An arginine stands on a helix of the target, 5-formyltetrahydrofolate cyclo-ligase from Candidatus Saccharibacteria bacterium, near the exposed edge of a strand. A 77-residue minibinder is modelled against this site. Plausible as they may seem, all structures and binding effects here are computed, not measured.

Target sequence: MTKAGGKKDALRRELLARRSSLRPREVKAASAQLAARVQSAADWSVVRSVHIYDSLPHLGEVETRPIIDWLAAKQPHVTVTIGQAASNAVFPEEEFDVIFVPVVGFDREGFRLGMGGGWYDRWLAAQPQAQKIGLAYAWAELPHLPHEAHDIPLDCVVTEKEVIVLRATGE

Starting binder: MTLPEVISELLDEARDRRLERRPAAPARRDDGDDPRRRRLLSRRTREADGRPFLLDVYFSLASGDEGIFLVIRPVPR

In silico complex, binder last:
Amino acid sequence: MTKAGGKKDALRRELLARRSSLRPREVKAASAQLAARVQSAADWSVVRSVHIYDSLPHLGEVETRPIIDWLAAKQPHVTVTIGQAASNAVFPEEEFDVIFVPVVGFDREGFRLGMGGGWYDRWLAAQPQAQKIGLAYAWAELPHLPHEAHDIPLDCVVTEKEVIVLRATGE
Amino acid sequence: MTLPEVISELLDEARDRRLERRPAAPARRDDGDDPRRRRLLSRRTREADGRPFLLDVYFSLASGDEGIFLVIRPVPR
Repeated sequence: MTKAGGKKDALRRELLARRSSLRPREVKAASAQLAARVQSAADWSVVRSVHIYDSLPHLGEVETRPIIDWLAAKQPHVTVTIGQAASNAVFPEEEFDVIFVPVVGFDREGFRLGMGGGWYDRWLAAQPQAQKIGLAYAWAELPHLPHEAHDIPLDCVVTEKEVIVLRATGE
Repeated sequence: MTLPEVISELLDEARDRRLERRPAAPARRDDGDDPRRRRLLSRRTREADGRPFLLDVYFSLASGDEGIFLVIRPVPR
């Protein structure tokens, strides 16, 4: 294990422990605030296809169902593909305009900690045109994450407190 | 049923099918070069705010029992 890999593993364990200690009401409240902020995270009028994971709120994960509900109700022109959580080795091969990415931790350069399997990084490398929007708690921000040259940074991170634009798309 | 209730029901169904482990699929069927390599399990049509949409549940054969998706589509014009 490299020093960078060991540091990432320790940070991941710490952030996951904090996430699992959240009470259900805290998860629900933060998830609702975050879902509202998603509405301004992209120009939805030009988005045609979205991928989003079905999150696991019993593990403290930000709830994605409010975002799915909003897309279905208020963005009916959008095809929404919903996959299982980050341990899923099967990703759709079609191209997406927006991909929501599960985030355990992130930094302001757009790099993230996921669950450690590397599945999203491999898939996102095959999705160069997609806007990559990370969903995270505000407290999961880190000052710096080590990263490799092949790691795929996020374009945007949405938290319950703000929309953090890291790579502007069509601004 | 409201649209969020329908979506939640289908997401729970998709999760339950994954947890129950679908019986072993027949020998791999090559449906051409379809990159999704999916089998439609269920389709429902629903209306929200006067707009119809399709709710498709797919099973992917590419990675065994972990490839269940729900797709919400606009109804084609």

Each variant makes substitutions in the working design, the best binder so far, and is compared with it.

## Variant 1: S60L

Ser60, on the binder's second strand, only grazes target Val90. Does S60L make binding tighter?

Prediction: Yes, much tighter. Leu60 packs against Val90, probably because its larger, nonpolar side chain covers a hydrophobic surface that serine hardly reaches. S60L joins the working design.

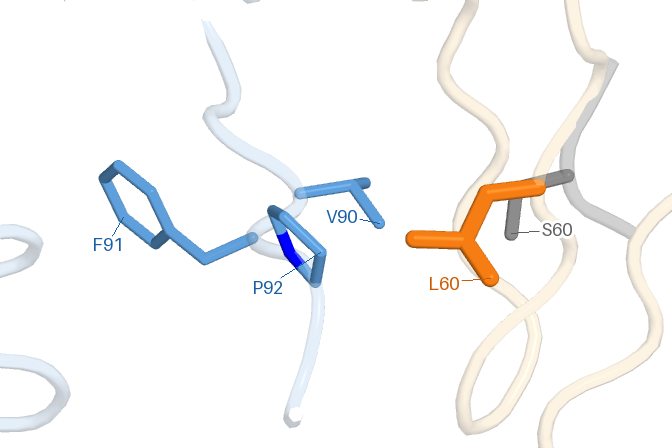
S60L near target Val90, Phe91 and Pro92, with the old side chain gray, the new one orange and target residues blue. Dashes in these pictures mark polar contacts in a single prediction; some don't hold up in repeat predictions, and the text doesn't count them.

## Variant 2: R36L

Binder loop residue Arg36 packs against target Glu93 and forms a salt bridge with it. True or false: R36L strengthens binding.

Prediction: False; binding gets much weaker. Leu36 lies against target Glu94 instead, and the salt bridge is gone. A hydrophobic side chain seems a poor match for this acidic patch. Arg36 stays.

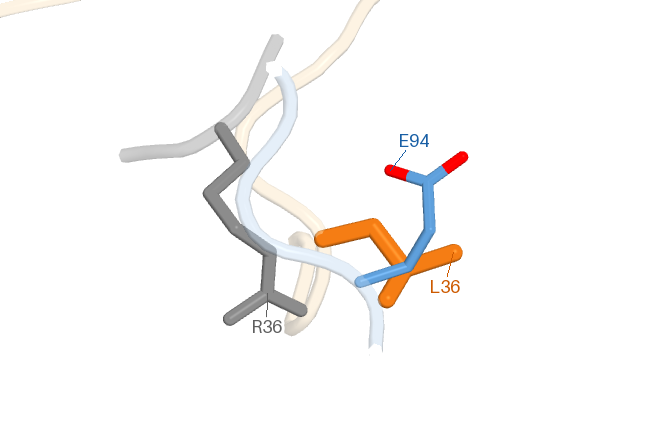
R36L near target Glu94, with the old binder laid onto the new pose.

## Variant 3: S8M/R38N/L70M

Binder Ser8, in the helix, brushes target Arg65, and first-strand Arg38 forms a salt bridge with target Glu94. Third-strand Leu70 meets target Ile82 through both backbone pairing and packing. Is there any binding penalty from S8M/R38N/L70M?

Prediction: Yes, a large one, and the variant is dropped. The model cannot place the binder reliably, so its new contacts are unknown. Losing the charge at 38 may contribute, but no single substitution can be blamed.

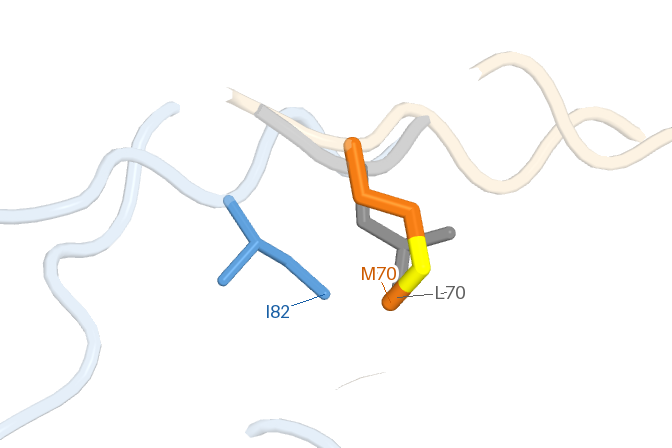
L70M beside target Ile82.

## Variant 4: L3V

Leu3, near the start of the binder's helix, rests on target Ala72. Might L3V be bad news for binding?

Prediction: Yes, very bad news. Val3 only skims target Asp69 and Ala72. Valine is shorter and less suited to helices, so it probably holds this end less well. Leu3 is kept.

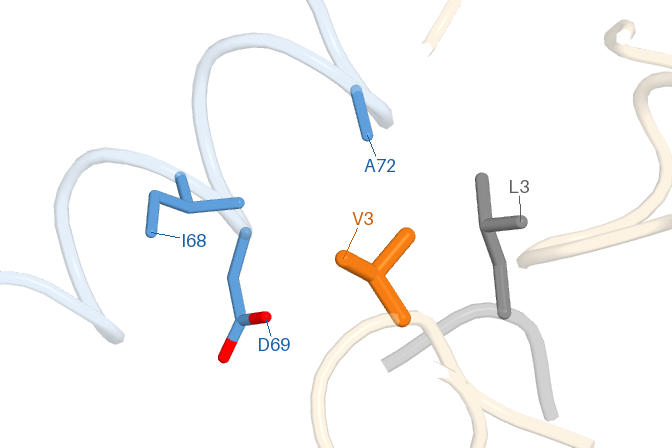
L3V near target Ile68, Asp69 and Ala72.

## Variant 5: E66K/I68V/R73E

Along the binder's third strand, Glu66 grazes target Val90, Ile68 pairs its backbone with target Gln84, and Arg73 packs on target Thr79. Is binding worse or better with E66K/I68V/R73E?

Prediction: Much worse, so none is kept. Lys66 still grazes Val90 and the Val68 backbone still bonds to Gln84, but Glu73 scarcely reaches Thr79. That loss may matter, though the effects of two charge reversals and a smaller side chain cannot be separated.

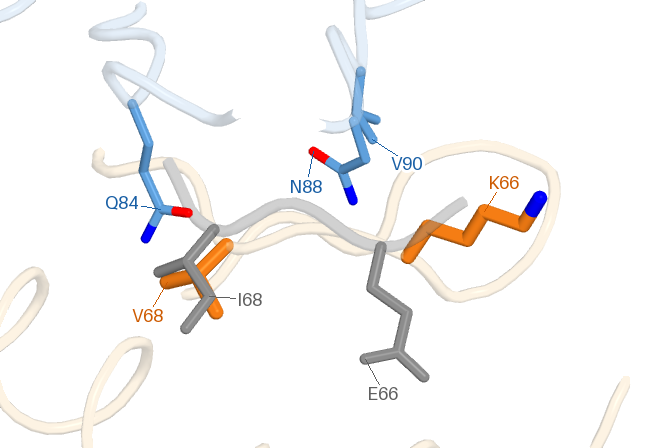
I68V and E66K near target Gln84, Asn88 and Val90.

## Variant 6: F69Y

Phe69, on the binder's third strand, lies against target Thr81. Does the F69Y variant bind more tightly than the working design?

Prediction: No, far less tightly. Yet Tyr69 packs on target Thr81, Ile82, Gly83 and Pro92 and hydrogen-bonds to the Val90 backbone. These contacts do not explain the result, though burying a hydroxyl may be costly. Phe69 remains.

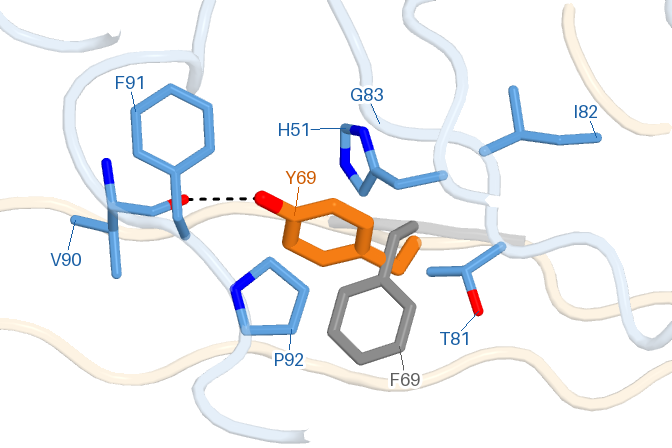
F69Y among target His51, Thr81, Ile82, Gly83, Val90, Phe91 and Pro92.

## Variant 7: I7L/R18K/P74I

In the binder's helix, Ile7 lightly touches target Ile68, Asp69 and Ala72, and Arg18 packs on target Ala86. Third-strand Pro74 rests on target Pro76. True or false: I7L/R18K/P74I improves binding.

Prediction: False; binding weakens sharply. Leu7 keeps the same light contacts, and Lys18 adds a hydrogen bond to the target's Ala85 backbone. The pose shifts: Ile74 pairs with target Val80, and binder Ile72 replaces Leu70 opposite target Ile82. This slip in strand register may be the cost, though no substitution is tested alone. The set is discarded.

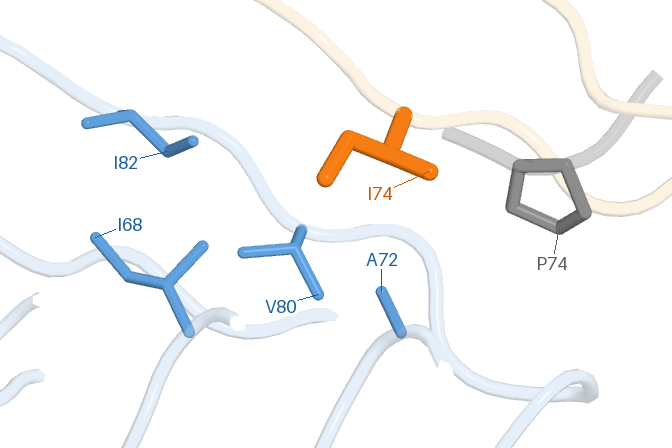
P74I near target Ile68, Ala72, Val80 and Ile82, with the old binder laid onto the new pose.

## Variant 8: R38W

Binder Arg38 reaches from the first strand to form its salt bridge with target Glu94. Does R38W carry a binding penalty?

Prediction: Yes, a heavy one. Trp38 makes only glancing contact with target Pro92, apparently too little to replace the charge pair. Variant 3, which also removes this charge, is consistent with that reading. Arg38 stays.

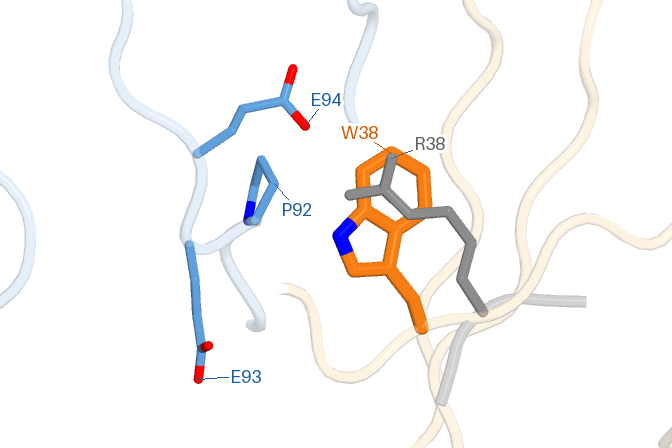
R38W near target Pro92, Glu93 and Glu94.

## Variant 9: L11E

From the binder's helix, Leu11 packs against target Asp54, Arg65 and Ile82, and its backbone hydrogen-bonds to target Gln84. Would L11E be bad news for binding?

Prediction: Yes, very bad, and no dependable pose emerges. Despite the nearby Arg65, a carboxylate probably fits poorly between acidic Asp54 and nonpolar Ile82. Leu11 is retained.

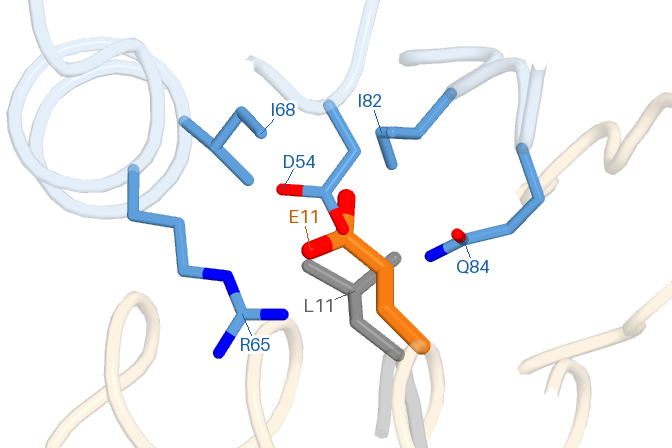
L11E among target Asp54, Arg65, Ile68, Ile82 and Gln84, with the variant laid onto the earlier design's pose.

## Variant 10: P35A

Pro35 sits in a binder loop and makes no lasting contact with the target. Is binding worse or better with P35A?

Prediction: Better. Ala35 makes no lasting contact either. Elsewhere, binder Arg15 gains a hydrogen bond to target Gln84 and Phe69 packs on target Gly83, while Leu11 loses its packing. The contacts give no clear explanation, although removing proline may let the loop settle more easily. P35A is carried forward.

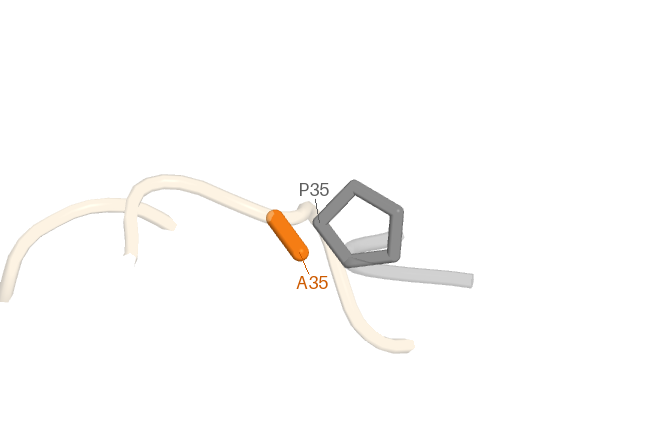
P35A, with no target residue close enough to be drawn.

## Variant 11: A62R

Ala62, on the binder's second strand, just brushes target Val90. Does A62R give tighter binding than the working design?

Prediction: No, weaker binding. Arg62 packs on Val90 and forms a salt bridge with target Glu93, but binder Arg36 loses its hydrogen bond to the target's Phe91 backbone, and Arg15 loses its bond to Gln84. Two arginines may crowd each other around Glu93. Ala62 stays.

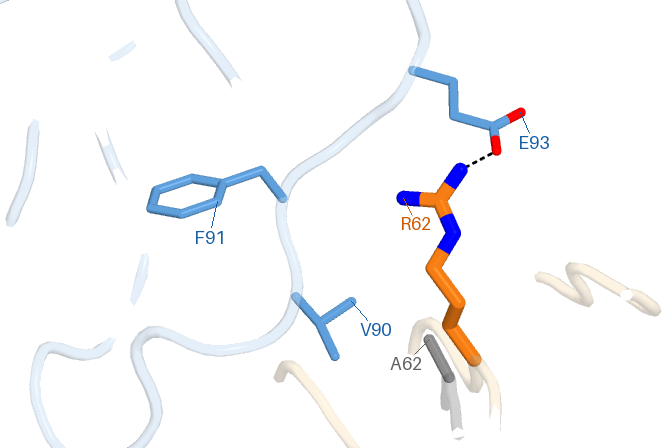
A62R near target Val90, Phe91 and Glu93.

## Variant 12: R36K

Binder Arg36 now hydrogen-bonds to the target's Phe91 backbone, besides its packing and salt bridge with Glu93. True or false: R36K strengthens binding.

Prediction: False; binding is essentially unchanged. Lys36 keeps only the packing on Glu93. Taken with R36L, this suggests that a long, positive side chain matters more than those particular bonds. The working design keeps arginine.

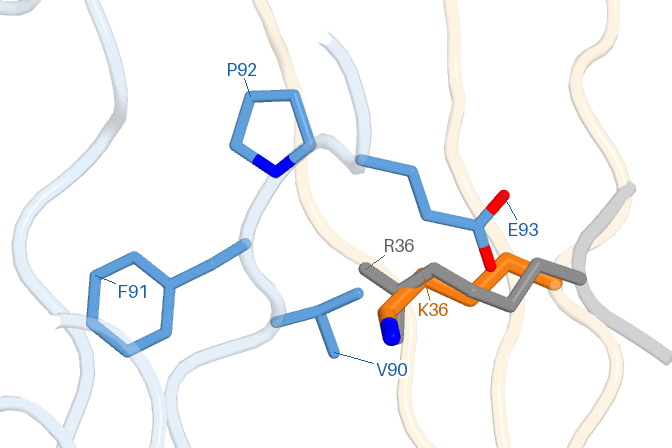
R36K near target Val90, Phe91, Pro92 and Glu93.

## Variant 13: S42R/E66S/P74Q

Ser42, on the binder's first strand, has no stable target contact. On the third strand, Glu66 grazes target Val90, and Pro74 packs on target His77, Val78 and Thr79. Any binding penalty from S42R/E66S/P74Q?

Prediction: None; it's a bonus. Arg42 makes no stable contact, Ser66 pairs its backbone with target Ala89, and Gln74 rests on target Pro76. Binder Leu11 also regains its packing. The added backbone pairing may help, but the credit belongs to the set, and all three enter the working design.

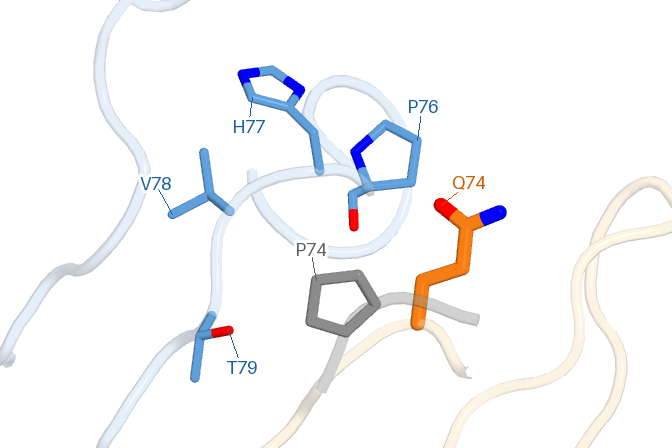
P74Q near target Pro76, His77, Val78 and Thr79.

## Variant 14: L11F

Binder Leu11 again nestles against target Asp54, Arg65 and Ile82. Might L11F be bad news for binding?

Prediction: Yes, very bad news. Phe11 packs on target Ile82 and Gln84, and two salt bridges disappear: binder Asp12 with target Arg65, and binder Arg15 with target Asp54. The ring probably displaces the helix. Together with L11E, this points to a spot suited to a medium-sized nonpolar side chain, and Leu11 stays.

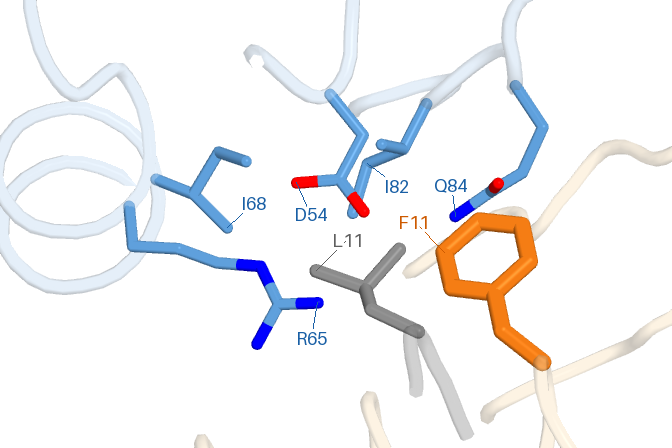
L11F among target Asp54, Arg65, Ile68, Ile82 and Gln84.

## Variant 15: G67S

Gly67, on the binder's third strand, lies in light contact with target Asn88 and Val90. Is binding worse or better with G67S?

Prediction: Much worse. Ser67 packs on Val90 and hydrogen-bonds to its backbone, but binder Ser66 and Ile68 lose their backbone bonds to target Ala89 and Asn88. Glycine probably allows a close approach that even serine obstructs, so Gly67 is kept.

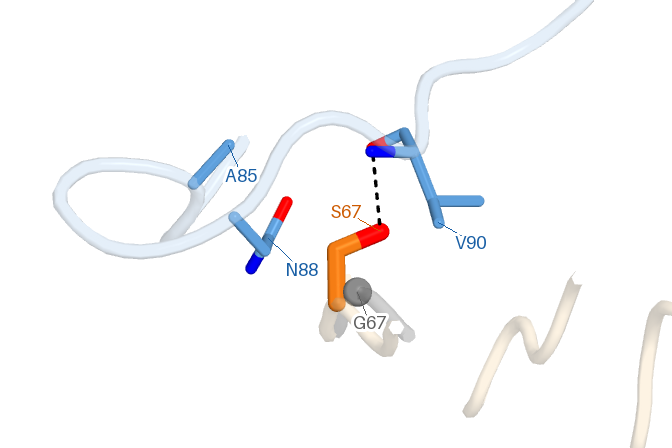
G67S near target Ala85, Asn88 and Val90.

## What the target wants

The best design overall is variant 13, carrying P35A/S42R/S60L/E66S/P74Q. It is predicted to bind far better than the starting design, with a confidently modelled interface.

Final binder: MTLPEVISELLDEARDRRLERRPAAPARRDDGDDARRRRLLRRRTREADGRPFLLDVYFLLASGDSGIFLVIRQVPR

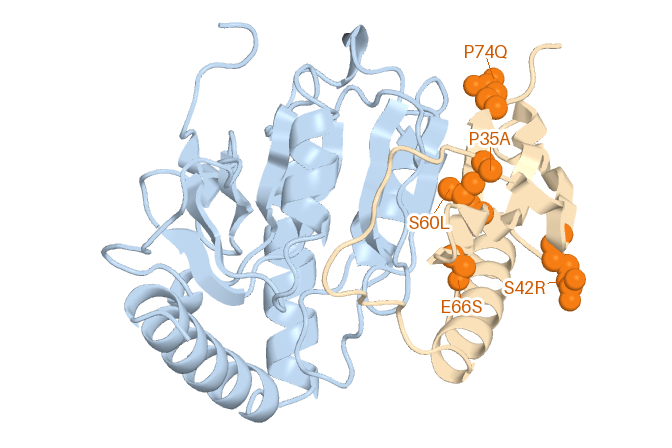
The final complex, with the target pale blue, the binder pale orange and side chains that differ from the start as orange spheres.

The predictions favor a binder strand paired in register with the target's edge, Leu70 opposite Ile82 and Ile72 opposite Val80. Further along, they favor glycine at binder position 67, with its neighbors' backbones bonded to target Asn88 and Ala89. The preferred nonpolar side chains are leucine at 60 against target Val90, phenylalanine at 69 near target Thr81 and Pro92, and leucine at 3 and 11 in the helix.

Among charged residues, the models keep binder Asp12 paired with target Arg65 and binder Arg15 with target Asp54. They favor arginine or lysine at 36 and arginine at 38, facing target Glu93 and Glu94.

They disfavor hydrophobic replacements for those two positive charges, another arginine at 62, a shorter side chain at 3, and an acid or ring at 11. They also disfavor serine at 67 and tyrosine at 69, even though each adds a hydrogen bond of its own.